The target is a WbqC family protein. Its binding site is a patch of strand and loop residues, hydrophobic in the middle and bordered by charged and polar side chains, some from neighbouring helices.

Target sequence: MKIAIHQPEFMPWLGFFYKMAIADLYVVFDQVQFKKRYFENRNLIVSPKGETSYIGIPVLTKGRYTQAIMDVKIDNSQDWKDDLTKKILHFYAKAPYFDKYYDELSGLINKNEYDRLIDLNMGFIEFFRKHLGIFTPMLFCSQLEVGTNSGSDLILEICCINKANVYLCGASGRDYLKEEDFLSRGISIEWLDYKCPVYKQLYEGFAPNMSTLDLLFNQGENSLDIILGASKRKGSQNLCIS

The binder is a helical minibinder of 78 residues.

Starting sequence: DQELDDLFQQVADLTVQIRIELEAQGASSKRYIRLIDEFVEIHKAYKAGADPEDLKRALRILKRKLQDHLAILRRAAQ

The two are predicted to dock like this:
């Protein structure tokens, strides 16, 4: 059983969904501390002229420096729905699959009231994975009976509770994971070196590591095959979800 | 197989509804965790190329179990 454990990012990049797609279980790491400079409330998009820009959600941080991700509140004093909608239209209105997805995405943004960042992020993650055809079962860390561990020890505890024998981890985990502790529990770490595939954008060049929003609007139903790499899907692993 | 994809999506949606209900009540549920474990096994079988008709049958049973659990949770909240 392969497990992925990761914080819910804002409109995540392709590597996020790659990890979810190859996992047997995805655990939303909602109890971890919010990090302002990470991708929990923002991500990158690219204009038709190749200008990269952040798209994101204003959040309440003053006096809340140690808050867990699940507790982060959206700053609803700002007109973030209008700002988000205008930026999506400006960057992607001419994309080949814009009309296919925009009305549903606009409804998700504008027809709901959001207090917590995690509810908005999970709304987008569910939107993306539905249109990608990714059905990997999900649990929230807050739904598990975890102790007071943190960092590598918490990740290991989550793996043990779920009876995982493979933990899927990005390269950054080499900086903080206690790999020996995982191996001593019969858990191997599968290190992912995900390289963003090249695909056609509205931009004539290529801007790598954008939000999956960029992929979906430009590639539509081909998006999962691009995330997985067509040779991987056809040659080494049969992912029945596509 | 559109019916199979629809069943996976319906099961996924029910798991989200149950999580939201548990969170609103400040509760956890061992039954919910066991139902997610069942979903994991069905999804693993799907990735391994199991017969779509066997998968649909299993997903319909799991869907019923999730609906029943959600109904129990909502009744307890009233």
């Amino acid at each position: 059983m392969k497990i992925a454990i990761h914080q819910p990012e804002f409109m995540p990049w392709l590597g996020f969904f790659y990890k979810m797609a190859i996992a047997d279980l995805y655990v939303v790491f909602d109890q971890v501390q919010f990090k302002k400079r990470y991708f929990e409330n923002r991500n990158l998009i690219v204009s038709p002229k190749g200008e990269t820009s952040y798209i994101g959600i204003p959040v309440l941080t003053k006096g809340r420096y140690t808050q867990a991700i699940m507790d982060v509140k959206i700053d609803n004093s700002q007109d973030w729905k209008d700002d988000l909608t205008k930026k999506i239209l400006h960057f992607y209105a001419k994309a080949p699959y814009f009309d296919k997805y925009y009305d549903e995405l606009s409804g998700l943004i504008n027809k709901n009231e959001y207090d917590r960042l995690i509810d908005l992020n999970m709304g987008f993650i569910e939107f993306f994975r539905k249109h990608l055809g990714i059905f990997t079962p999900m649990l929230f860390c807050s739904q598990l009976e975890v102790g007071t561990n943190s960092g590598s020890d918490l990740i290991l505890e989550i793996c043990c509770i779920n009876k995982a024998n493979v933990y899927l981890c990005g390269a950054s985990g080499r900086d903080y994971l206690k790999e020996e502790d995982f191996l001593s529990r019969g858990i191997s770490i599968e290190w992912l070196d995900y390289k963003c595939p090249v695909y056609k954008q509205l931009y004539e060049g290529f801007a790598p590591n954008m939000s999956t929003l960029d992929l979906l609007f430009n590639q539509g139903e081909n998006s999962l095959d691009i995330i997985l790499g067509a040779s991987k899907r056809k040659g080494s692993q049969n992912l029945c979800i596509s | 197989d559109q019916e199979l994809d629809d069943l996976f999506q319906q099961v996924a949606d029910l798991t989200v509804q149950i999580r939201i209900e548990l969170e609103a009540q400040g509760a956890s549920s061992k039954r919910y965790i066991r139902l997610i474990d069942e979903f994991v096994e069905i999804h693993k079988a799907y990735k391994a190329g199991a017969d779509p008709e066997d998968l649909k049958r299993a997903l319909r049973i799991l869907k019923r179990k999730l609906q029943d659990h959600l109904a129990i949770l909502r009744r307890a909240a009233q």

At the start, binder helix 1 runs past target F135, K130, E126, F140 and R116, while helix 2 covers target L139, P137, L25 and D24. All structures and outcomes here are computed predictions, with no experiment behind them.

Each mutant is built from and compared with the reference, the best design so far. Residues belong to the binder unless marked as the target's.

## Q9N+R34K+H43F

Assume Q9N+R34K+H43F is introduced. Is binding predicted to drop? No, it is predicted to stay level.

F43 keeps the histidine's contacts with target F135, T136 and P137 and adds target D24, suggesting that either ring suits this loop. N9 trades contact with target K130 for a hydrogen bond to target R129, and position 34 has no steady partner either way. The starting design remains the reference.

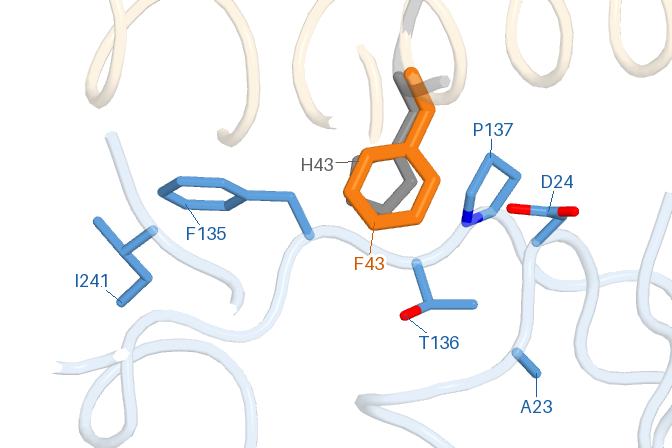
H43F beside target D24, F135, T136 and P137, with the old side chain gray, the new one orange and target residues blue. Throughout, dashed lines are the polar contacts of just the one model drawn; the text goes by what most predictions agree on, which may be fewer bonds.

## L22I+K30R+I36A

Is L22I+K30R+I36A an improvement over the reference? No, it is a predicted step backward.

R30 gains a salt bridge with target E145, while I22 only grazes target Q143, against which the leucine rests. A36 still meets target L139, but alanine offers much less hydrophobic surface than isoleucine. That is a plausible cost, though this mutant does not isolate it.

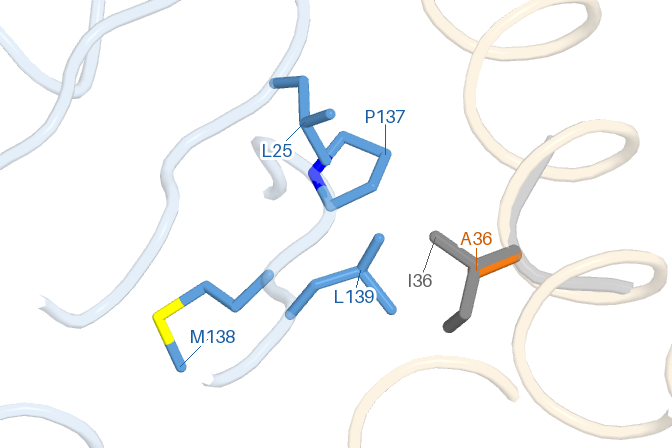
I36A beside target L25, P137, M138 and L139.

## L22I+I72D

What would you expect from L22I+I72D? Expect stronger binding, probably.

Position 22 loses its contact with target Q143, and position 72, on helix 3, has no steady partner before or after, so their contacts do not explain the gain. Elsewhere, Q9 replaces D5 against target F135, and R19 no longer sits near target R116, which may ease repulsion between positive charges. Both mutations enter the reference.

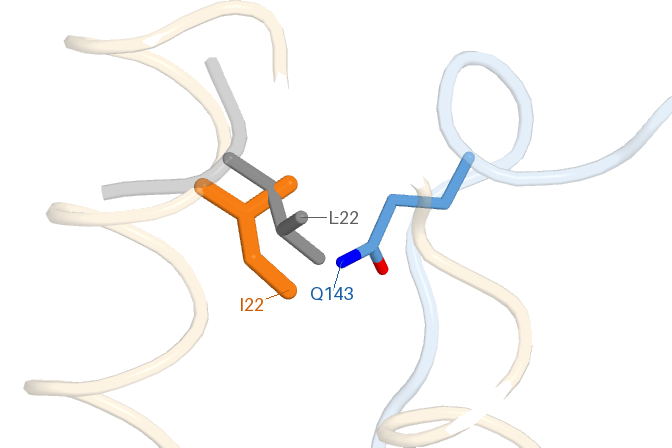
L22I beside target Q143.

## S29Y+K30N

Suppose S29Y+K30N is introduced. Is binding predicted to fall? No, it is predicted to hold steady.

On helix 2, tyrosine rests against target Q143 as serine does, and asparagine, like lysine, only brushes target E145. Y32 meanwhile loses target Q143, so the new ring may simply redistribute contact at this edge. Neither mutation is kept.

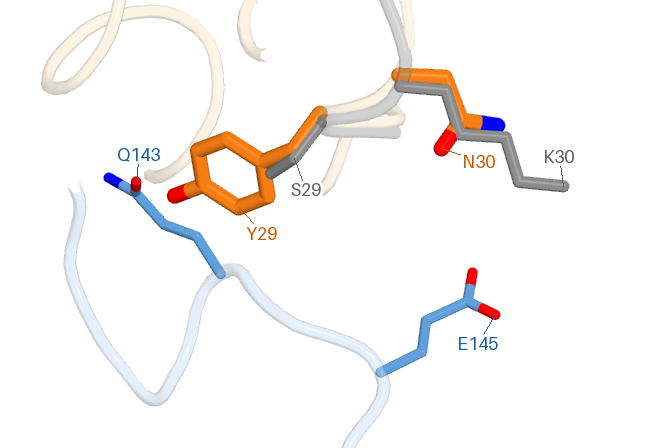
S29Y+K30N beside target Q143 and E145.

## K30G+V40L

Does K30G+V40L improve on the reference? No, its predicted binding is weaker.

V40, on helix 2, sits against target L25 and P137. Leucine keeps the first but leaves the second, reaching target M1 and D24 instead, so its shape may fit less well. G30 gives up a marginal contact with target E145, and glycine also tends to destabilize helices. Either mutation could be responsible.

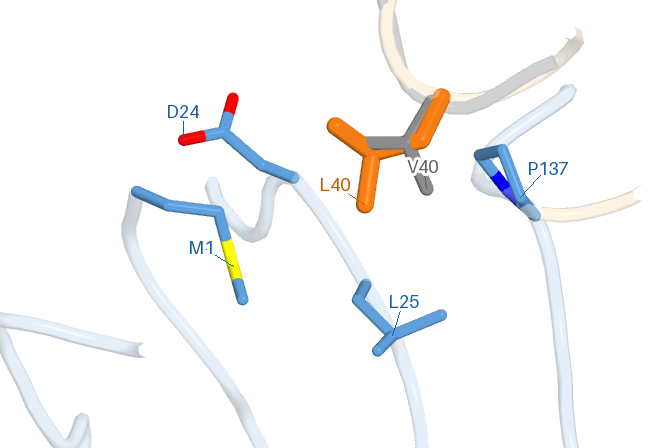
V40L among target M1, D24, L25 and P137.

## E23D+F39L+V40I

What would you expect if E23D+F39L+V40I were applied? Expect roughly unchanged binding.

Each replacement keeps the main partners of the old residue. D23 forms the salt bridge with target R116, L39 lies against target P137, and I40 touches target L25 and P137. Preserving charge and hydrophobic character seems sufficient here, and the reference stays.

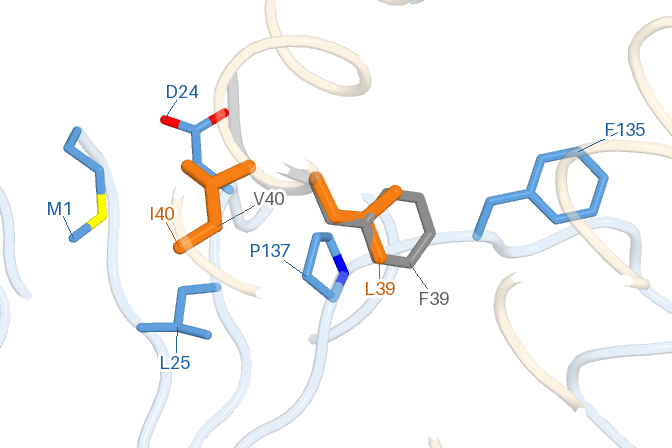
F39L+V40I near target L25, F135 and P137.

## F8Y+V16G+K44N

Assume F8Y+V16G+K44N is introduced. Is binding predicted to drop? Yes, it is predicted to drop sharply.

In the reference, F8 meets target F135, V16 meets target E126 and K44 meets target D24. The mutant cannot be placed reliably on the target, leaving no new contacts to read. Glycine may loosen helix 1, tyrosine's hydroxyl may be awkward to bury, and asparagine removes a positive charge beside an acidic residue. These possibilities cannot be separated.

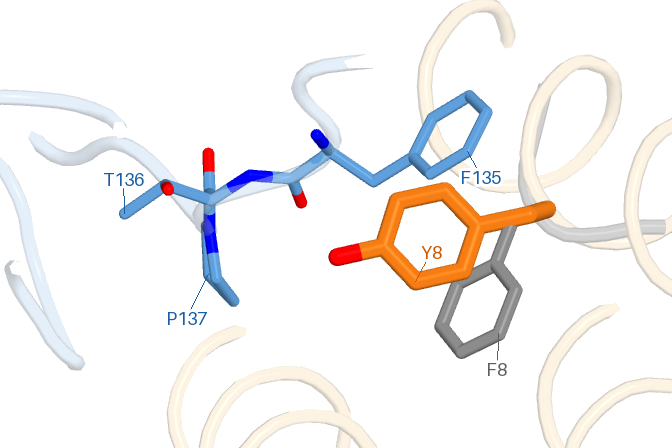
F8Y, overlaid on the reference pose, beside target F135, T136 and P137.

## V40I+H43Y

Is V40I+H43Y an improvement over the reference? No, it is predicted to be on par.

Y43 preserves the contacts with target F135, T136 and P137 and adds a hydrogen bond to that threonine, without an overall gain. I40 again holds target L25 and P137, perhaps because it shares valine's branching next to the backbone. Neither mutation is carried forward.

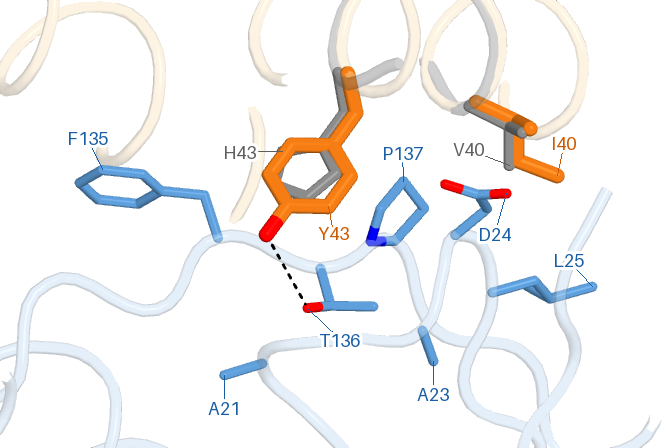
V40I+H43Y beside target L25, F135, T136 and P137.

## Y32F+F39L

What would you expect from Y32F+F39L? Expect much weaker binding, most likely.

The binder adopts a different pose. Position 32 leaves target L139 and Q143 for target N209, and position 39 leaves target P137 for target P208. Since F39L is tolerated in an earlier mutant, suspicion falls on the lost tyrosine hydroxyl or on the combination, though the contacts show no hydrogen bond from Y32 to the target.

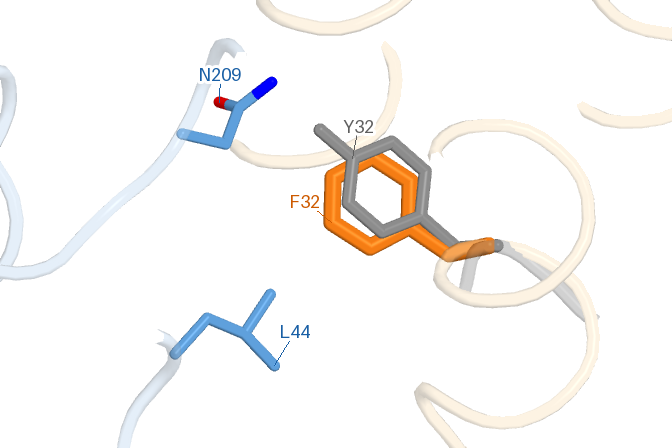
Y32F near target L44 and N209, with the reference binder overlaid on the mutant's pose.

## Q9F+I22L+H43F

Suppose Q9F+I22L+H43F is introduced. Is binding predicted to weaken? No, it is predicted to stay about the same.

F9 touches target K130 and F135 just as glutamine does, and position 22 has no lasting contact with either side chain. F43 again adds target D24 to the histidine's partners. The extra hydrophobic surface brings no evident benefit, and the reference stands.

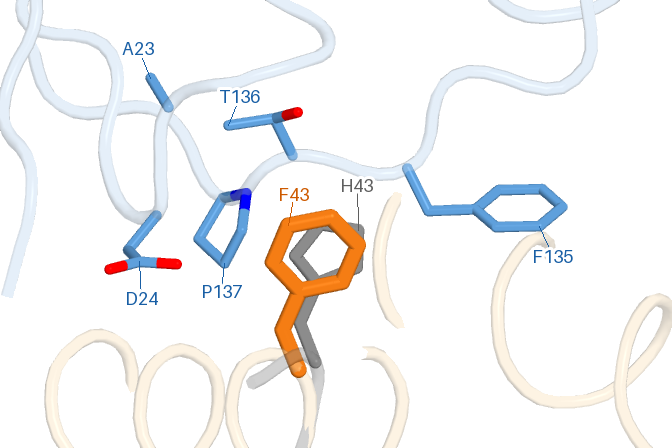
H43F next to target D24, F135, T136 and P137.

## R19L+I36Y+K44M

Does R19L+I36Y+K44M improve on the reference? No, it is predicted to be a large step backward.

All three positions keep their partners and gain more: L19 adds target L139, M44 adds target M1, and Y36 spreads onto target L25, P137 and M138. However, V40 loses target L25 and Y32 loses target Q143. One reading is that the bulky tyrosine crowds out its neighbours, though the other mutations may contribute. Touching more residues need not mean fitting better.

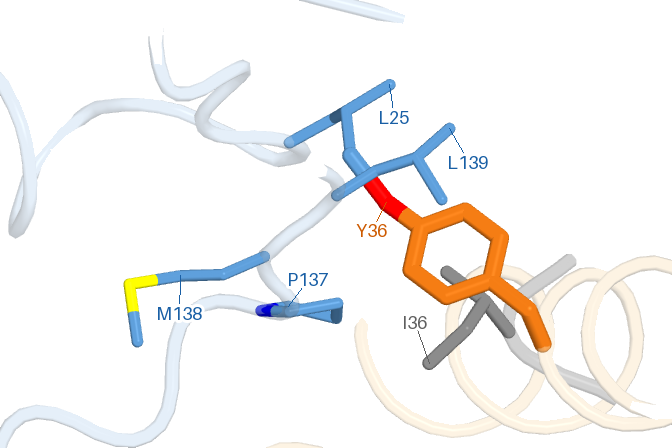
I36Y among target L25, P137, M138 and L139.

## D5V+R19P+H43L

What would you expect if D5V+R19P+H43L were applied? Expect tighter binding, probably.

V5 settles against target F135, which the aspartate only skims. P19 keeps the arginine's contact with target F140 and forms a hydrogen bond from its backbone to target Q143. L43, by contrast, barely reaches the target loop on which histidine rests.

Elsewhere, S29 gains a hydrogen bond to the backbone of target Q143, and I33 reaches target L144. Proline often bends a helix and may adjust how the binder sits, but no single mutation can be credited. All three enter the reference.

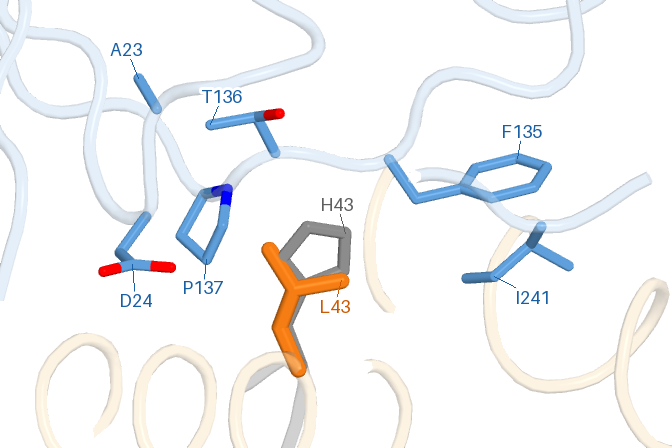
H43L near target A23, D24, F135, T136 and P137.

## A12V+L43H

Assume A12V+L43H is introduced. Is binding predicted to drop? No, it is predicted to rise.

Histidine returns to position 43 and regains target F135, T136 and P137. On helix 1, V12 rests against target F135, which alanine hardly reaches, while V5 and Q9 lose that contact and P19 loses its hydrogen bond. Closer packing around this target phenylalanine from both helices may explain the gain. Both mutations are carried forward.

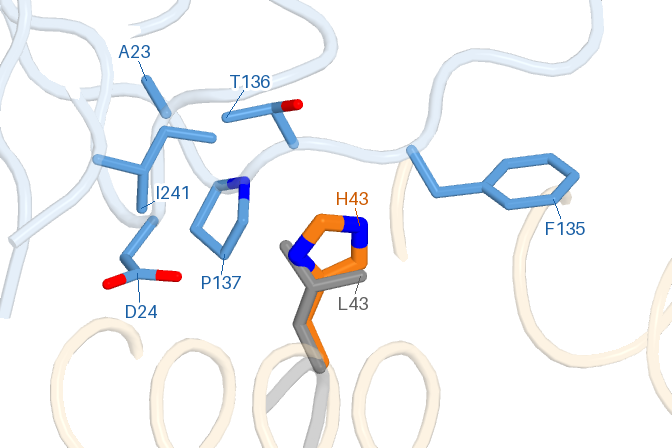
L43H beside target F135, T136 and P137.

## V16R+F39M

Is V16R+F39M an improvement over the reference? No, the two are predicted to be comparable.

R16 lies against target E126 as valine does, with no salt bridge despite their opposite charges. M39 takes over the contact with target P137, suggesting that a hydrophobic side chain serves here without being aromatic. The reference is unchanged.

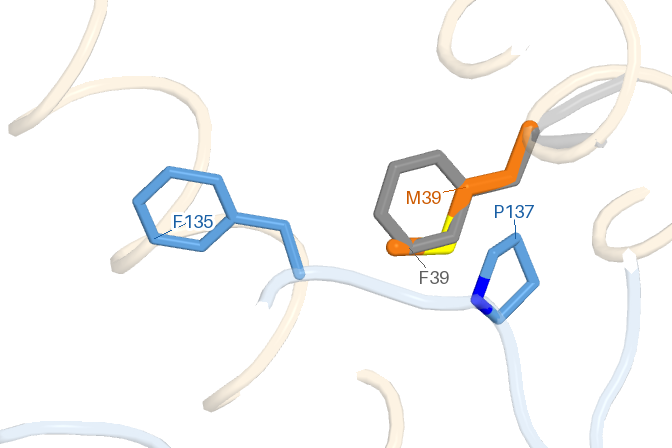
F39M beside target F135 and P137.

## K30R+H43F

What would you expect from K30R+H43F? Expect little change in binding.

R30 turns a glancing contact with target E145 into a salt bridge, and F43 adds target D24 while keeping the loop contacts. A salt bridge at the rim may be worth little because water competes for both charges. Neither mutation is kept.

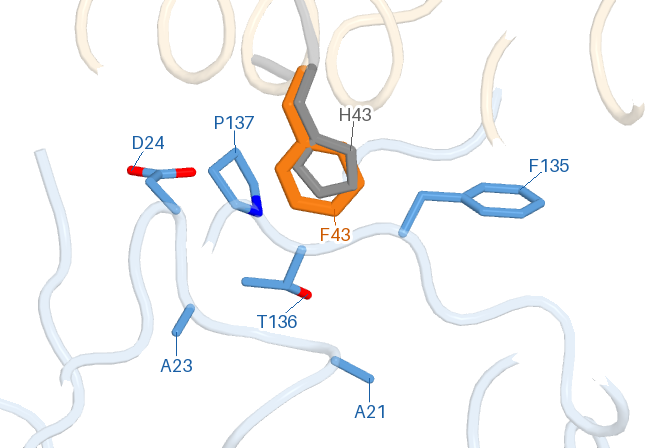
H43F near target A23, D24, F135, T136 and P137.

## Q9I+V40M

Suppose Q9I+V40M is introduced. Is binding predicted to fall? Yes, it is predicted to weaken.

I9 keeps target K130 and adds target F135. M40 retains target L25 and P137, but nearby K44 loses target D24. The long methionine may fit less well than a compact branched residue, in line with the V40L mutant, although Q9I cannot be ruled out.

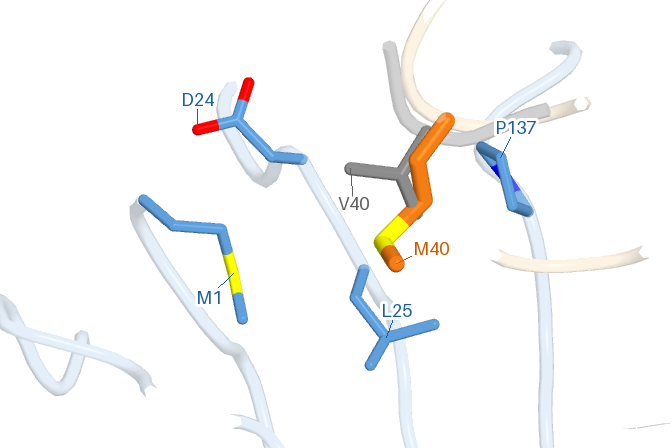
V40M among target M1, D24, L25 and P137.

## What the predictions favor

The best design overall is the reference reached with A12V+L43H. It differs from the start by D5V+A12V+R19P+L22I+I72D, has a confidently modelled interface, and is predicted to bind far better.

Final sequence: DQELVDLFQQVVDLTVQIPIEIEAQGASSKRYIRLIDEFVEIHKAYKAGADPEDLKRALRILKRKLQDHLADLRRAAQ

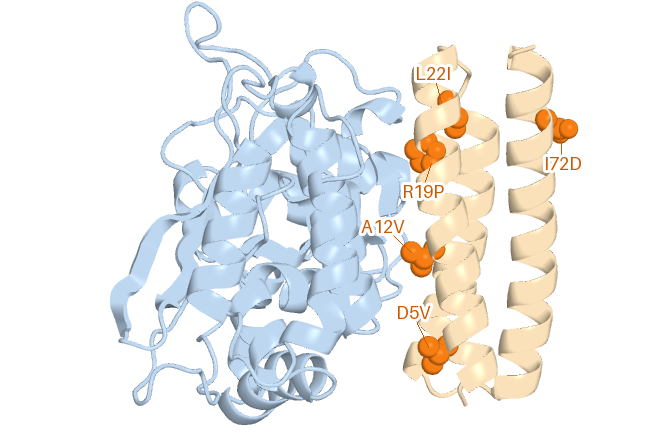
The whole final complex, with the target pale blue, the binder pale orange and side chains that differ from the start as orange spheres.

The predictions favor closely fitted hydrophobic contact across the middle of the site: F8 and V12 on target F135, Y32, I33 and I36 on target L139, F39 on target P137, and V40 on target L25 and P137. Position 39 also accepts leucine or methionine, while position 40 appears to prefer valine or isoleucine. At position 43, histidine, phenylalanine and tyrosine all maintain loop contacts that leucine largely loses.

Around this center, P19 rests on target F140, valine or arginine at 16 meets target E126, an acidic residue at 23 pairs with target R116, and K44 and K47 meet target D24. Extra polar contacts from positions 30 and 43 bring no evident gain.

The cautions are inferences, since each comes from combined mutations. The predictions favor keeping tyrosine at 32 and avoiding alanine or tyrosine at 36, leucine or methionine at 40, and glycine within the binding helices.